Designing a minibinder against a TetR family regulator domain

The target was a TetR family transcriptional regulator C-terminal domain-containing protein from Paenibacillus oceani: MLIWKCDDTFHDLYHNILQSISPQTVPTGTGKFPFILPFFRYWHADSEIIELLVEANRLDVIFAAFEDTMKKLVRMLPPAMMNRSPHLDYFLAFRSGAVIRVLLQWIKNHKNVTPEEMYKFFEMQSEGLKLHT

The starting binder had 64 residues: MSIAEKLKKRFFNFFLSYIKKGSNSKEAILRLAEIIAYFPGIDDVDEAVEELEEFIKELKEEEE

Predicted structure:
Amino acid sequence: MLIWKCDDTFHDLYHNILQSISPQTVPTGTGKFPFILPFFRYWHADSEIIELLVEANRLDVIFAAFEDTMKKLVRMLPPAMMNRSPHLDYFLAFRSGAVIRVLLQWIKNHKNVTPEEMYKFFEMQSEGLKLHT
Amino acid sequence: MSIAEKLKKRFFNFFLSYIKKGSNSKEAILRLAEIIAYFPGIDDVDEAVEELEEFIKELKEEEE
């Protein structure tokens, strides 16, 4: 289990936040997928580990790794925030599944569109999901 | 380290790097709130930011 190896890194993150001196106005987030552009840029730069698993037909390993990552992030949440998501498991599955499955398809397509185009795609889907919820 | 563990590290390091790219505590809190609002389905990012700020303050007080 990766949790204890990554817990030291989360402690470092929280300590860095606590050591920051000048919290002014907190910028309001925009859109539903603010991390998508840097996420696809990150994988655009180096996706070999995913390519190897896709070639080996081990998508299960990829999905499990991301699910474990998301579970670790959720464990960092204050309990009050967890109570605000009445369908936590289904939201995690739905949104994690979408992000990873689209990443995998993009890699299978040899990254044939830019990370900026992928970000725009996700923004379009966010608007559609908003209309249905 | 197994390939599965290496992949978990790649995913996790992305999110940590993204959060830490904030130049100050407010930006880092906002980035964390955006991630944890999105994946668990918390609709109000501003509310998530407020709760995280309180939580982080409590952690600081406990460590002191």
């Amino acid at each position: 289990m990766l949790i204890w190896k990554c817990d030291d890194t989360f402690h470092d993150l929280y300590h860095n936040i606590l050591q920051s001196i000048s919290p002014q106005t907190v910028p309001t987030g925009t859109g539903k997928f603010p991390f998508i552009l840097p996420f696809f840029r990150y994988w655009h730069a180096d996706s070999e580990i995913i390519e190897l698993l896709v070639e080996a037909n081990r998508l299960d390993v990829i999905f499990a790794a991301f699910e474990d990552t998301m579970k670790k992030l959720v464990r960092m949440l204050p309990p009050a925030m967890m109570n605000r998501s009445p369908h936590l498991d289904y939201f995690l599955a739905f949104r994690s599944g979408a992000v990873i499955r689209v990443l995998l398809q993009w890699i299978k397509n040899h990254k044939n569109v830019t990370p900026e185009e992928m970000y725009k795609f996700f923004e379009m889907q966010s608007e559609g999901l908003k209309l249905h919820t | 380290m197994s390939i599965a563990e290496k992949l978990k590290k790649r995913f996790f390091n992305f999110f940590l790097s993204y959060i830490k790219k904030g130049s100050n505590s407010k930006e880092a809190i906002l980035r964390l709130a955006e991630i944890i609002a999105y994946f668990p389905g918390i609709d109000d990012v501003d509310e998530a930011v407020e709760e995280l700020e309180e939580f982080i303050k409590e952690l600081k007080e406990e460590e002191e």

The site was largely helical and hydrophobic. The binder's first helix lay against target residues including F39, Y42, W43, F66 and L73, its second reached F35, M70 and R95, and its third met Y14, M81 and R84. All structures and binding outcomes here were predicted by a model, and none is an experimental finding. Each trial was compared with the parent sequence, the best design up to that point.

Trial 1 made the replacements K9→I/Y18→W/E51→N. Binder K9 had no steady contact, Y18 rested on target F35 and P38, and E51 touched target M81 and formed a salt bridge with R84. The score was essentially unchanged, so the parent stayed. I9 found no partner, the larger W18 added target P34, and N51 kept M81 without the bridge. The changes may have been minor or may have cancelled out.

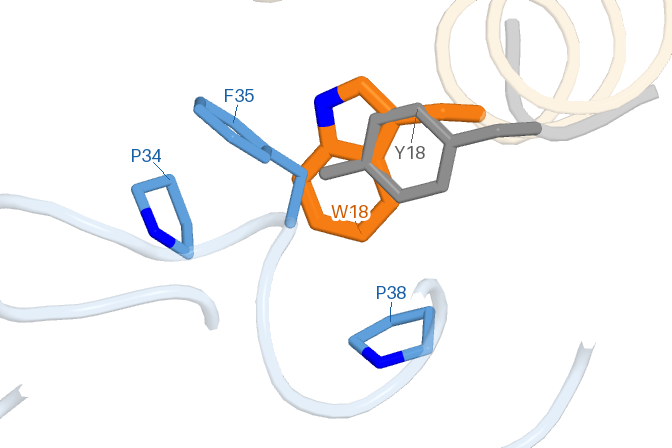
Y18→W beside target P34, F35 and P38, with the old side chain gray, the new one orange and target residues blue. Each close-up shows one of several predicted models, with close polar atoms joined by dashes; a bond that most other predictions lack is treated as absent in the text.

Trial 2 tested S25→A, at the start of the second helix, where the serine touched target S20. The variant was far inferior by the score and was dropped. It could not be placed confidently on the target. Serine often caps a helix through its hydroxyl, which alanine lacks, so the cause may have lain in the binder's own fold.

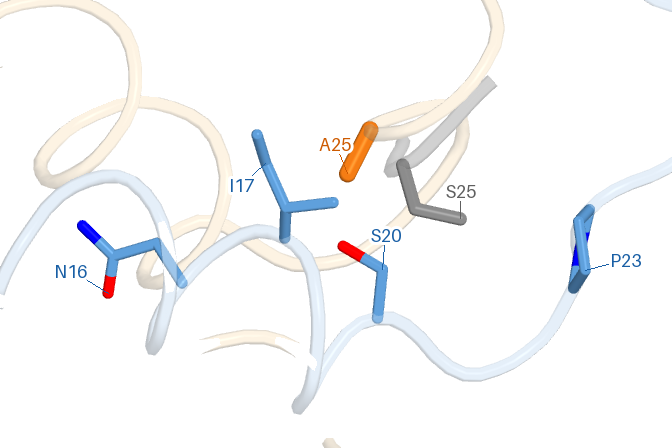
S25→A laid onto the earlier pose, near target N16, I17, S20 and P23.

Trial 3 combined K8→P/D46→G/E47→R. Binder K8 lay on target A65 and paired with D68, D46 grazed target T28, and E47 paired with target R84. By the score this was far inferior, and it was discarded. No reliable pose emerged. Proline and glycine both destabilize helices, and two salt-bridge partners were removed at once, so there were several plausible causes.

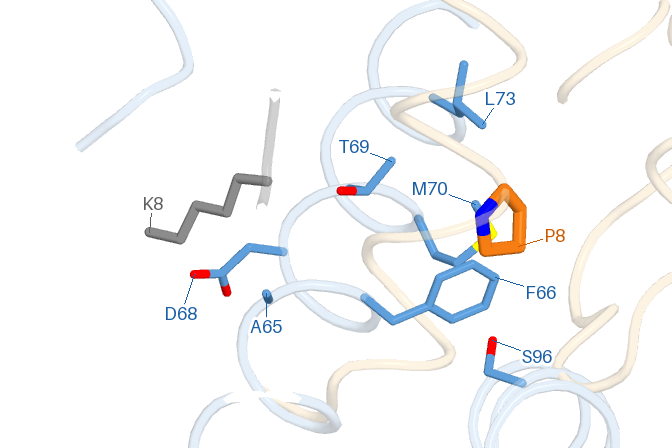
K8→P laid onto the earlier pose, near target A65, D68 and T69.

Trial 4 made K26→R, where the lysine lay against target loop residues Q24 and V26. It scored level with the parent and was not kept. The arginine held no steady contact, suggesting that the lysine's contacts had contributed little.

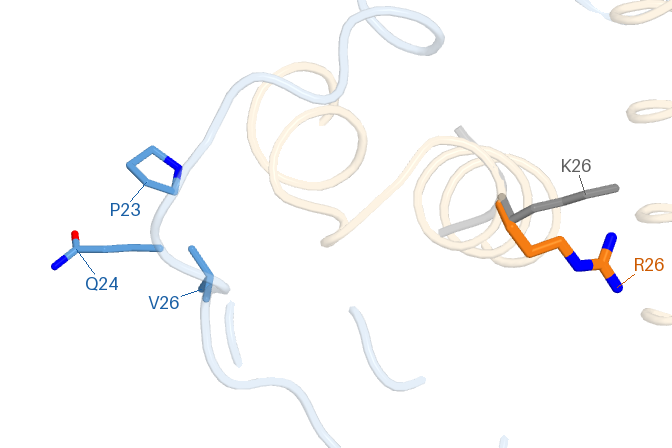
K26→R near target P23, Q24 and V26.

Trial 5 introduced E34→I in the second helix, where the glutamate touched target P34. The score placed it far below the parent, which was retained. Its position on the target was uncertain. Isoleucine branches close to the backbone and may have fitted poorly here, but the contacts did not explain so large an effect.

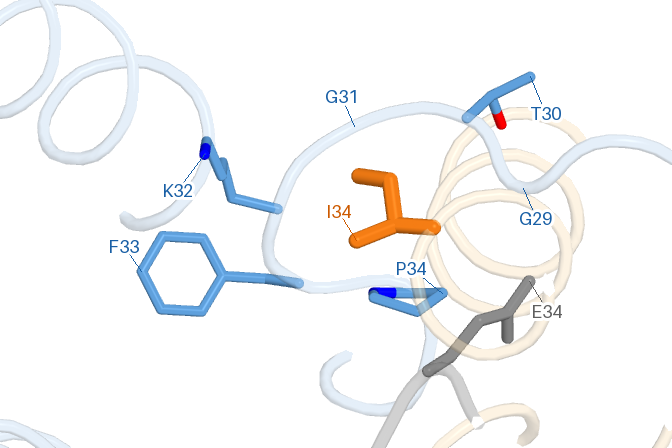
E34→I laid onto the earlier pose, by the target loop from G29 to P34.

Trial 6 tried Y38→F. The tyrosine sat among target F33, F35, R95 and V99, with a backbone hydrogen bond to R95. The score hardly moved, and tyrosine stayed. Phenylalanine preserved all these contacts, so the ring seemed to do the work without needing the hydroxyl.

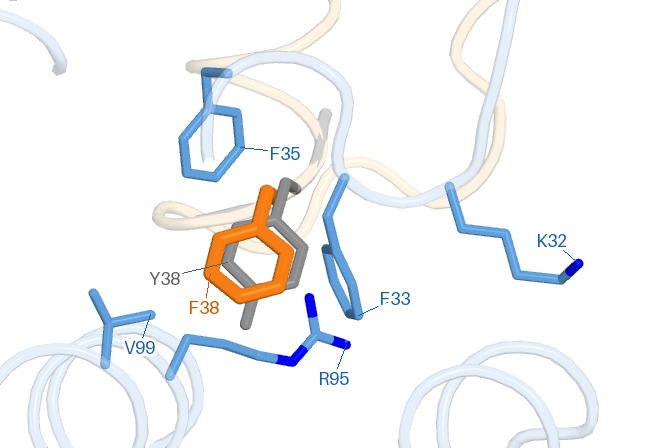
Y38→F among target F33, F35, R95 and V99.

Trial 7 made A48→V in the third helix, where alanine only brushed target M81. This was superior by the score and became the parent sequence. Valine settled against target L77 and M81, and binder I42 also reached L77, although a few contacts elsewhere lapsed. The two extra methyl groups probably filled a hydrophobic gap.

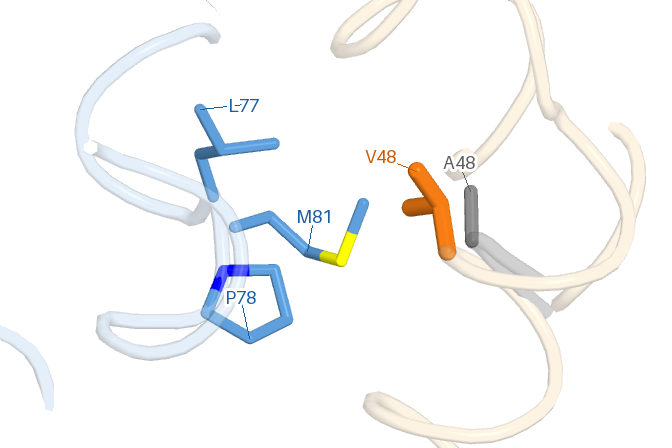
A48→V beside target L77, P78 and M81.

Trial 8 combined K20→R/S23→Q/E34→Y. Binder K20 skimmed target N16 and S20, S23 made a backbone hydrogen bond to target S22, and E34 touched target P34. The variant tied with the parent and was set aside. R20 and Q23 had no steady partners, while Y34 still lay on P34. Position 34 could evidently accept a large ring, so bulk alone was unlikely to explain the isoleucine result.

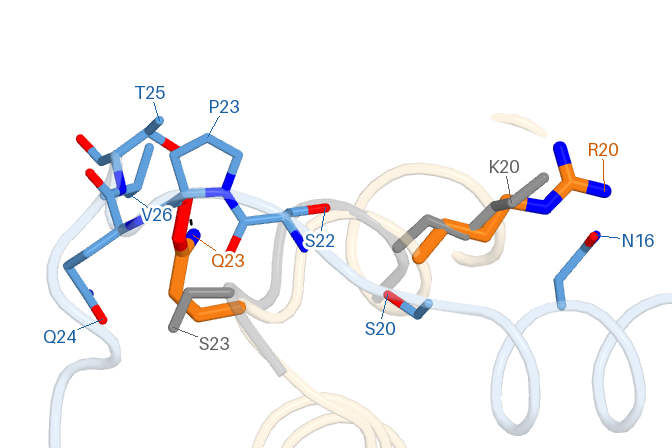
S23→Q and K20→R near target N16, S20 and S22.

Trial 9 tested I3→T/K20→R/E34→Y. Binder I3 nestled against target I49 and L53, while K20 and E34 sat as before, by target N16, S20 and P34. The result was far inferior by the score and was rejected. No dependable pose was found. Because trial 8 had tolerated the latter two replacements, albeit alongside Q23, suspicion fell on the smaller, polar threonine facing a hydrophobic patch.

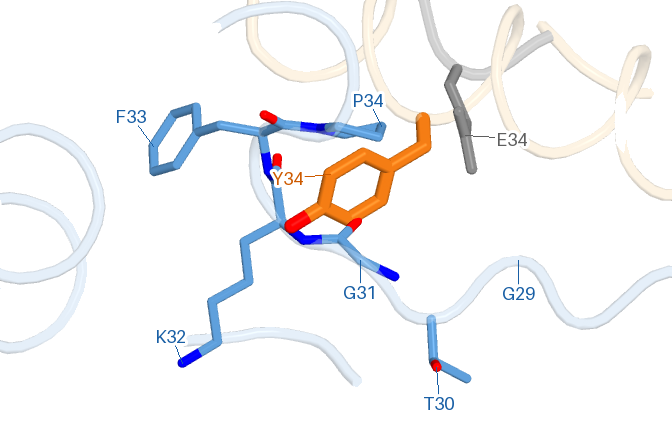
E34→Y laid onto the earlier pose, by target G29 to P34.

Trial 10 made K20→R/S23→Q/P40→L. Binder K20 and S23 lay by target N16, S20 and S22, and P40 touched target V74 and L88, with a backbone hydrogen bond to S85. The score rated this superior, and all three were carried forward. R20 and Q23 made only glancing contacts, while L40 kept V74 and L88 without the hydrogen bond. Leucine might have suited the helix and its oily neighbours better than proline, but it was not tested alone.

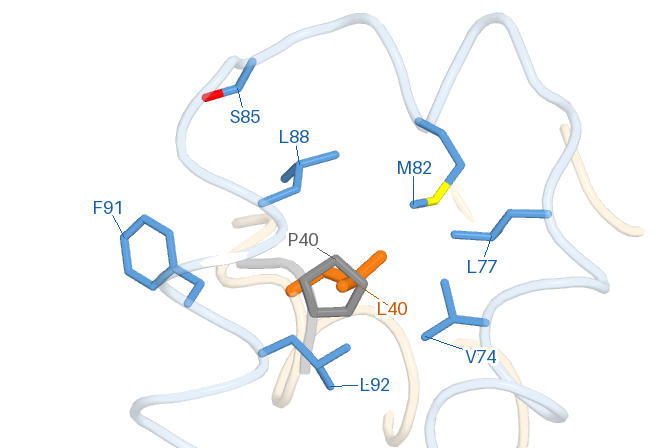
P40→L near target V74, S85 and L88.

Trial 11 combined R20→K/N24→S/F39→Y. Binder R20 grazed target N16, and N24 touched target P23. Binder F39 sat among target F35, F66, M70, R95, S96 and V99, its backbone hydrogen-bonded to L92. The variant proved inferior by the score, and the parent stood. K20 leaned on N16, S24 brushed S20 and S22, and Y39 gained side-chain contact with L92 but lost V99. A hydroxyl in this mostly nonpolar pocket could have been costly, though the other replacements may have contributed.

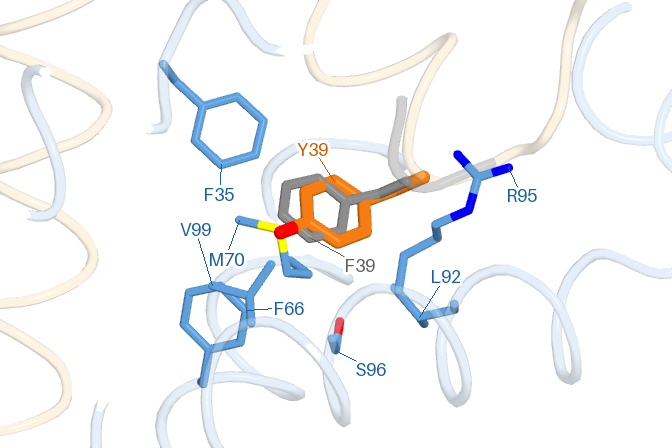
F39→Y among target F35, F66, M70, L92 and V99.

Trial 12 tried F15→M/E51→V. Binder F15 contacted target F66, T69, M70 and L73, and E51 lay on target P78 and M81. The score showed no real difference, so neither was adopted. M15 kept only L73, while V51 kept both partners. The ring at position 15 seemed to matter less than its contacts implied.

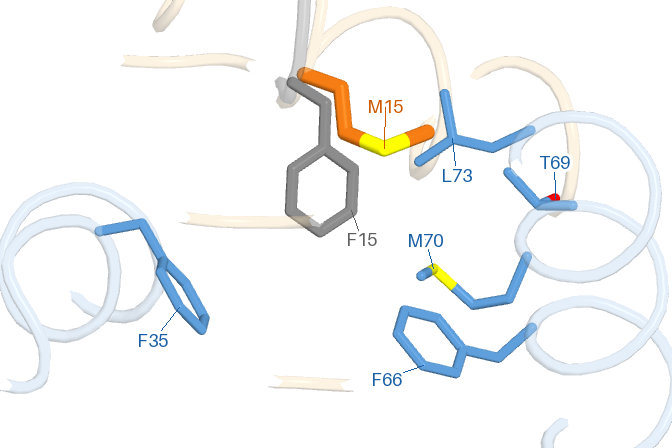
F15→M near target F66, T69, M70 and L73.

Trial 13 made F12→L/K26→Q. Binder F12 touched target T9, T69 and L73, and K26 by now had no steady partner. The outcome was another tie, leaving the parent in place. L12 met target F10 and T69, and Q26 hydrogen-bonded to target S22. A smaller hydrophobic side chain apparently sufficed at position 12, at least in this pairing.

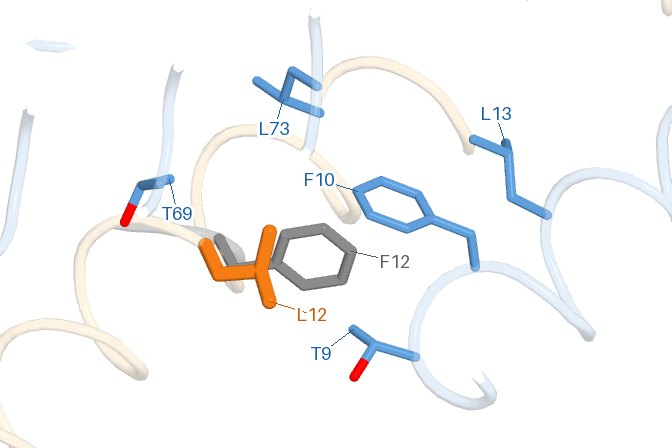
F12→L near target T9, F10, T69 and L73.

Trial 14 tested E34→Y/E51→D. Binder E34 touched target P34, and E51 touched target P78 and M81 but no longer paired with R84. Superior by the score, this variant became the parent sequence. Y34 spread across target K32 and P34, and D51 kept M81 and restored the salt bridge to R84. Broader ring contact and the charge pair could both have helped. Neither was isolated, and Y34 had brought no gain in earlier combinations.

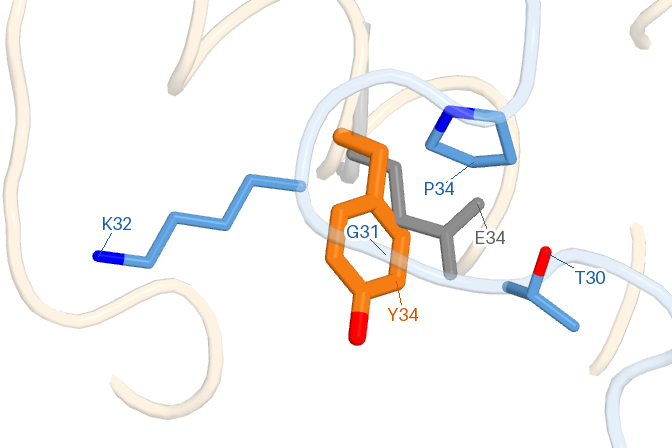
E34→Y beside target T30, G31, K32 and P34.

Trial 15 combined F15→V/L40→M. Binder F15 still contacted target F66, T69, M70 and L73, while L40 lay on target L88 with a backbone hydrogen bond to S85. The score was about equal, and the parent was kept. V15 held only L73, whereas the flexible M40 kept its predecessor's partners and added target V74 and M82. One change might have offset the other, though trial 12 also suggested that position 15 was forgiving.

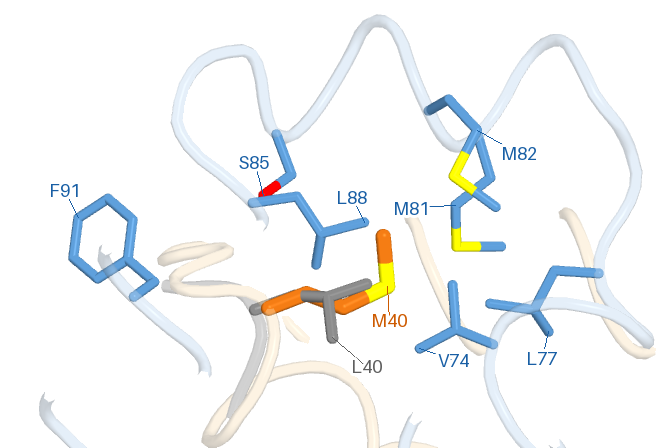
L40→M among target V74, M82, S85 and L88.

Trial 16 introduced A37→L/L52→E. Binder A37 lightly touched target R95, and L52 rested on target M81. This pair was far inferior by the score and went no further. The binder shifted on the target, leaving L37 grazing target I17 and E52 without a steady partner. Extra bulk at 37 or a charge in place of hydrophobic L52 could have driven the move.

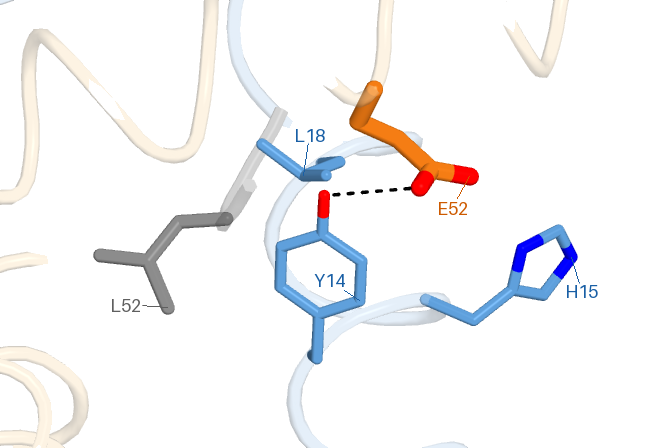
L52→E with the old binder laid onto the new pose, near target Y14, H15 and L18.

Trial 17 made F39→L alone. The phenylalanine filled the pocket of target F35, F66, M70, L92, R95, S96 and V99. The score judged the variant far inferior, so F39 remained. Leucine kept the backbone hydrogen bond to L92 but reached only M70 and L92. It probably left much of the pocket empty. Together with the tyrosine variant, this pointed to a need for a full-sized, nonpolar ring.

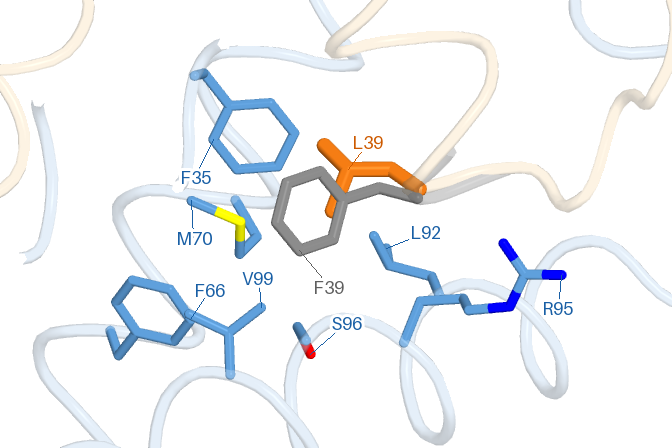
F39→L among target F35, F66, M70, L92, R95, S96 and V99.

Trial 18 combined K8→E/E27→Y/L52→Q. Binder K8 touched target A65 and paired with D68, E27 hydrogen-bonded to target T28, and L52 rested on target M81. The design was far inferior by the score and was not retained. E8 gained a salt bridge to target K72 but sat close to the like-charged D68. Y27 lay on target T25 and V26, and Q52 only skimmed target P78. Repulsion was one possible cause, and another, shared with trial 16, was a polar residue at 52.

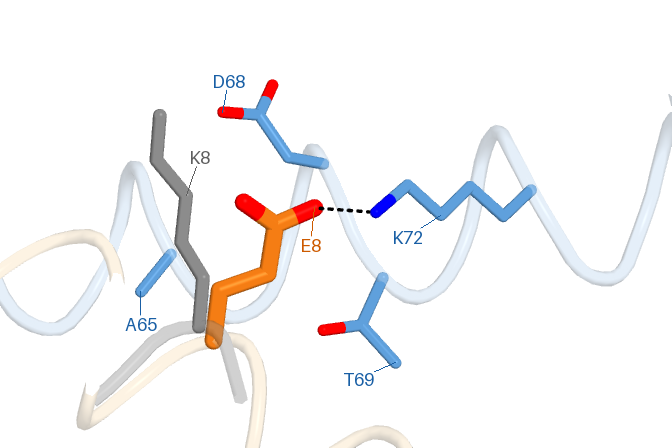
K8→E near target A65, D68, T69 and K72.

Trial 19 made Y18→F/N24→E/I56→F. Binder Y18 lay on target F35 and P38, N24 touched target T25 and hydrogen-bonded to the backbone of Q24, and I56 contacted target Y14 and L18. It came out inferior by the score, and the parent held. F18 added target P34, E24 merely brushed target S20, and F56 traded its partners for target I17. Since position 18 kept its contacts, the losses at 24 and 56 seemed likelier causes.

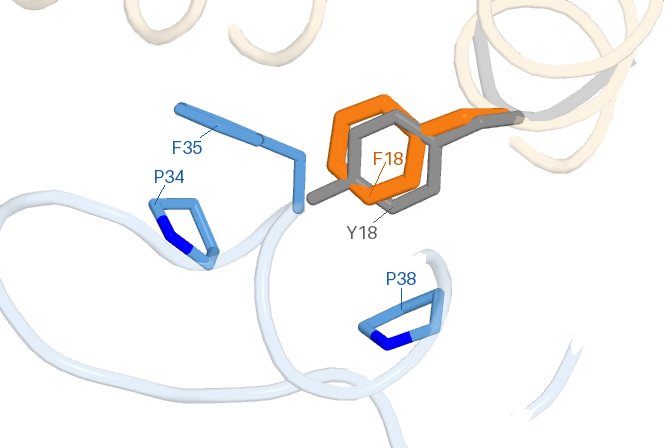
Y18→F beside target P34, F35 and P38.

The best design overall came from trial 14 and carried K20→R/S23→Q/E34→Y/P40→L/A48→V/E51→D. It was far superior to the start by the score, with a confidently predicted interface.

Its sequence was: MSIAEKLKKRFFNFFLSYIRKGQNSKEAILRLAYIIAYFLGIDDVDEVVEDLEEFIKELKEEEE

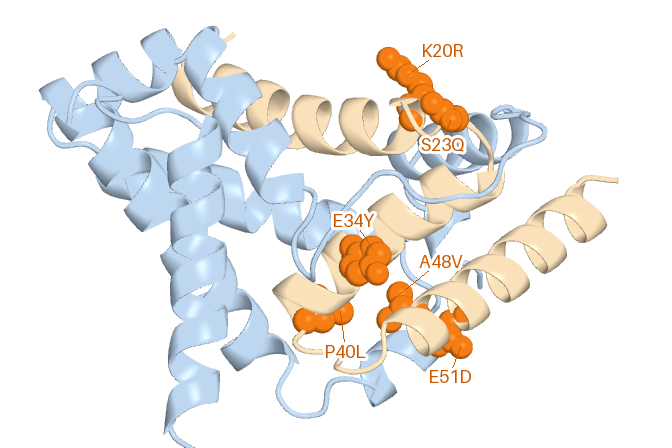
The final complex, with the target pale blue, the binder pale orange and side chains that differ from the start as orange spheres.

The predictions favored a broad hydrophobic interface with binder F39 as its clearest anchor, filling the pocket around target F35, F66 and M70. Beside it, binder position 38 accepted tyrosine or phenylalanine. Valine at binder position 48, against target M81, was the one isolated gain. Combined replacements also favored keeping binder I3 against target I49 and L53, L52 against M81, and leucine or methionine at 40 against L88. Binder L7, F11 and F14, along with the polar anchor R10, made extensive contacts around target F39, Y42 and W43 but were never varied. Binder positions 12 and 15 tolerated smaller hydrophobic residues.

Around that core, the predictions favored serine at binder position 25, tyrosine or glutamate at 34, lysine at 8 facing target D68, and acids at 47 and 51 facing target R84, although the evidence for the charge pairs came only from combinations. They argued against leucine at 39, alanine at 25 and isoleucine at 34. Less certainly, they disfavored tyrosine at 39, polar residues at 3 or 52, like charges facing each other, and new prolines or glycines within helices.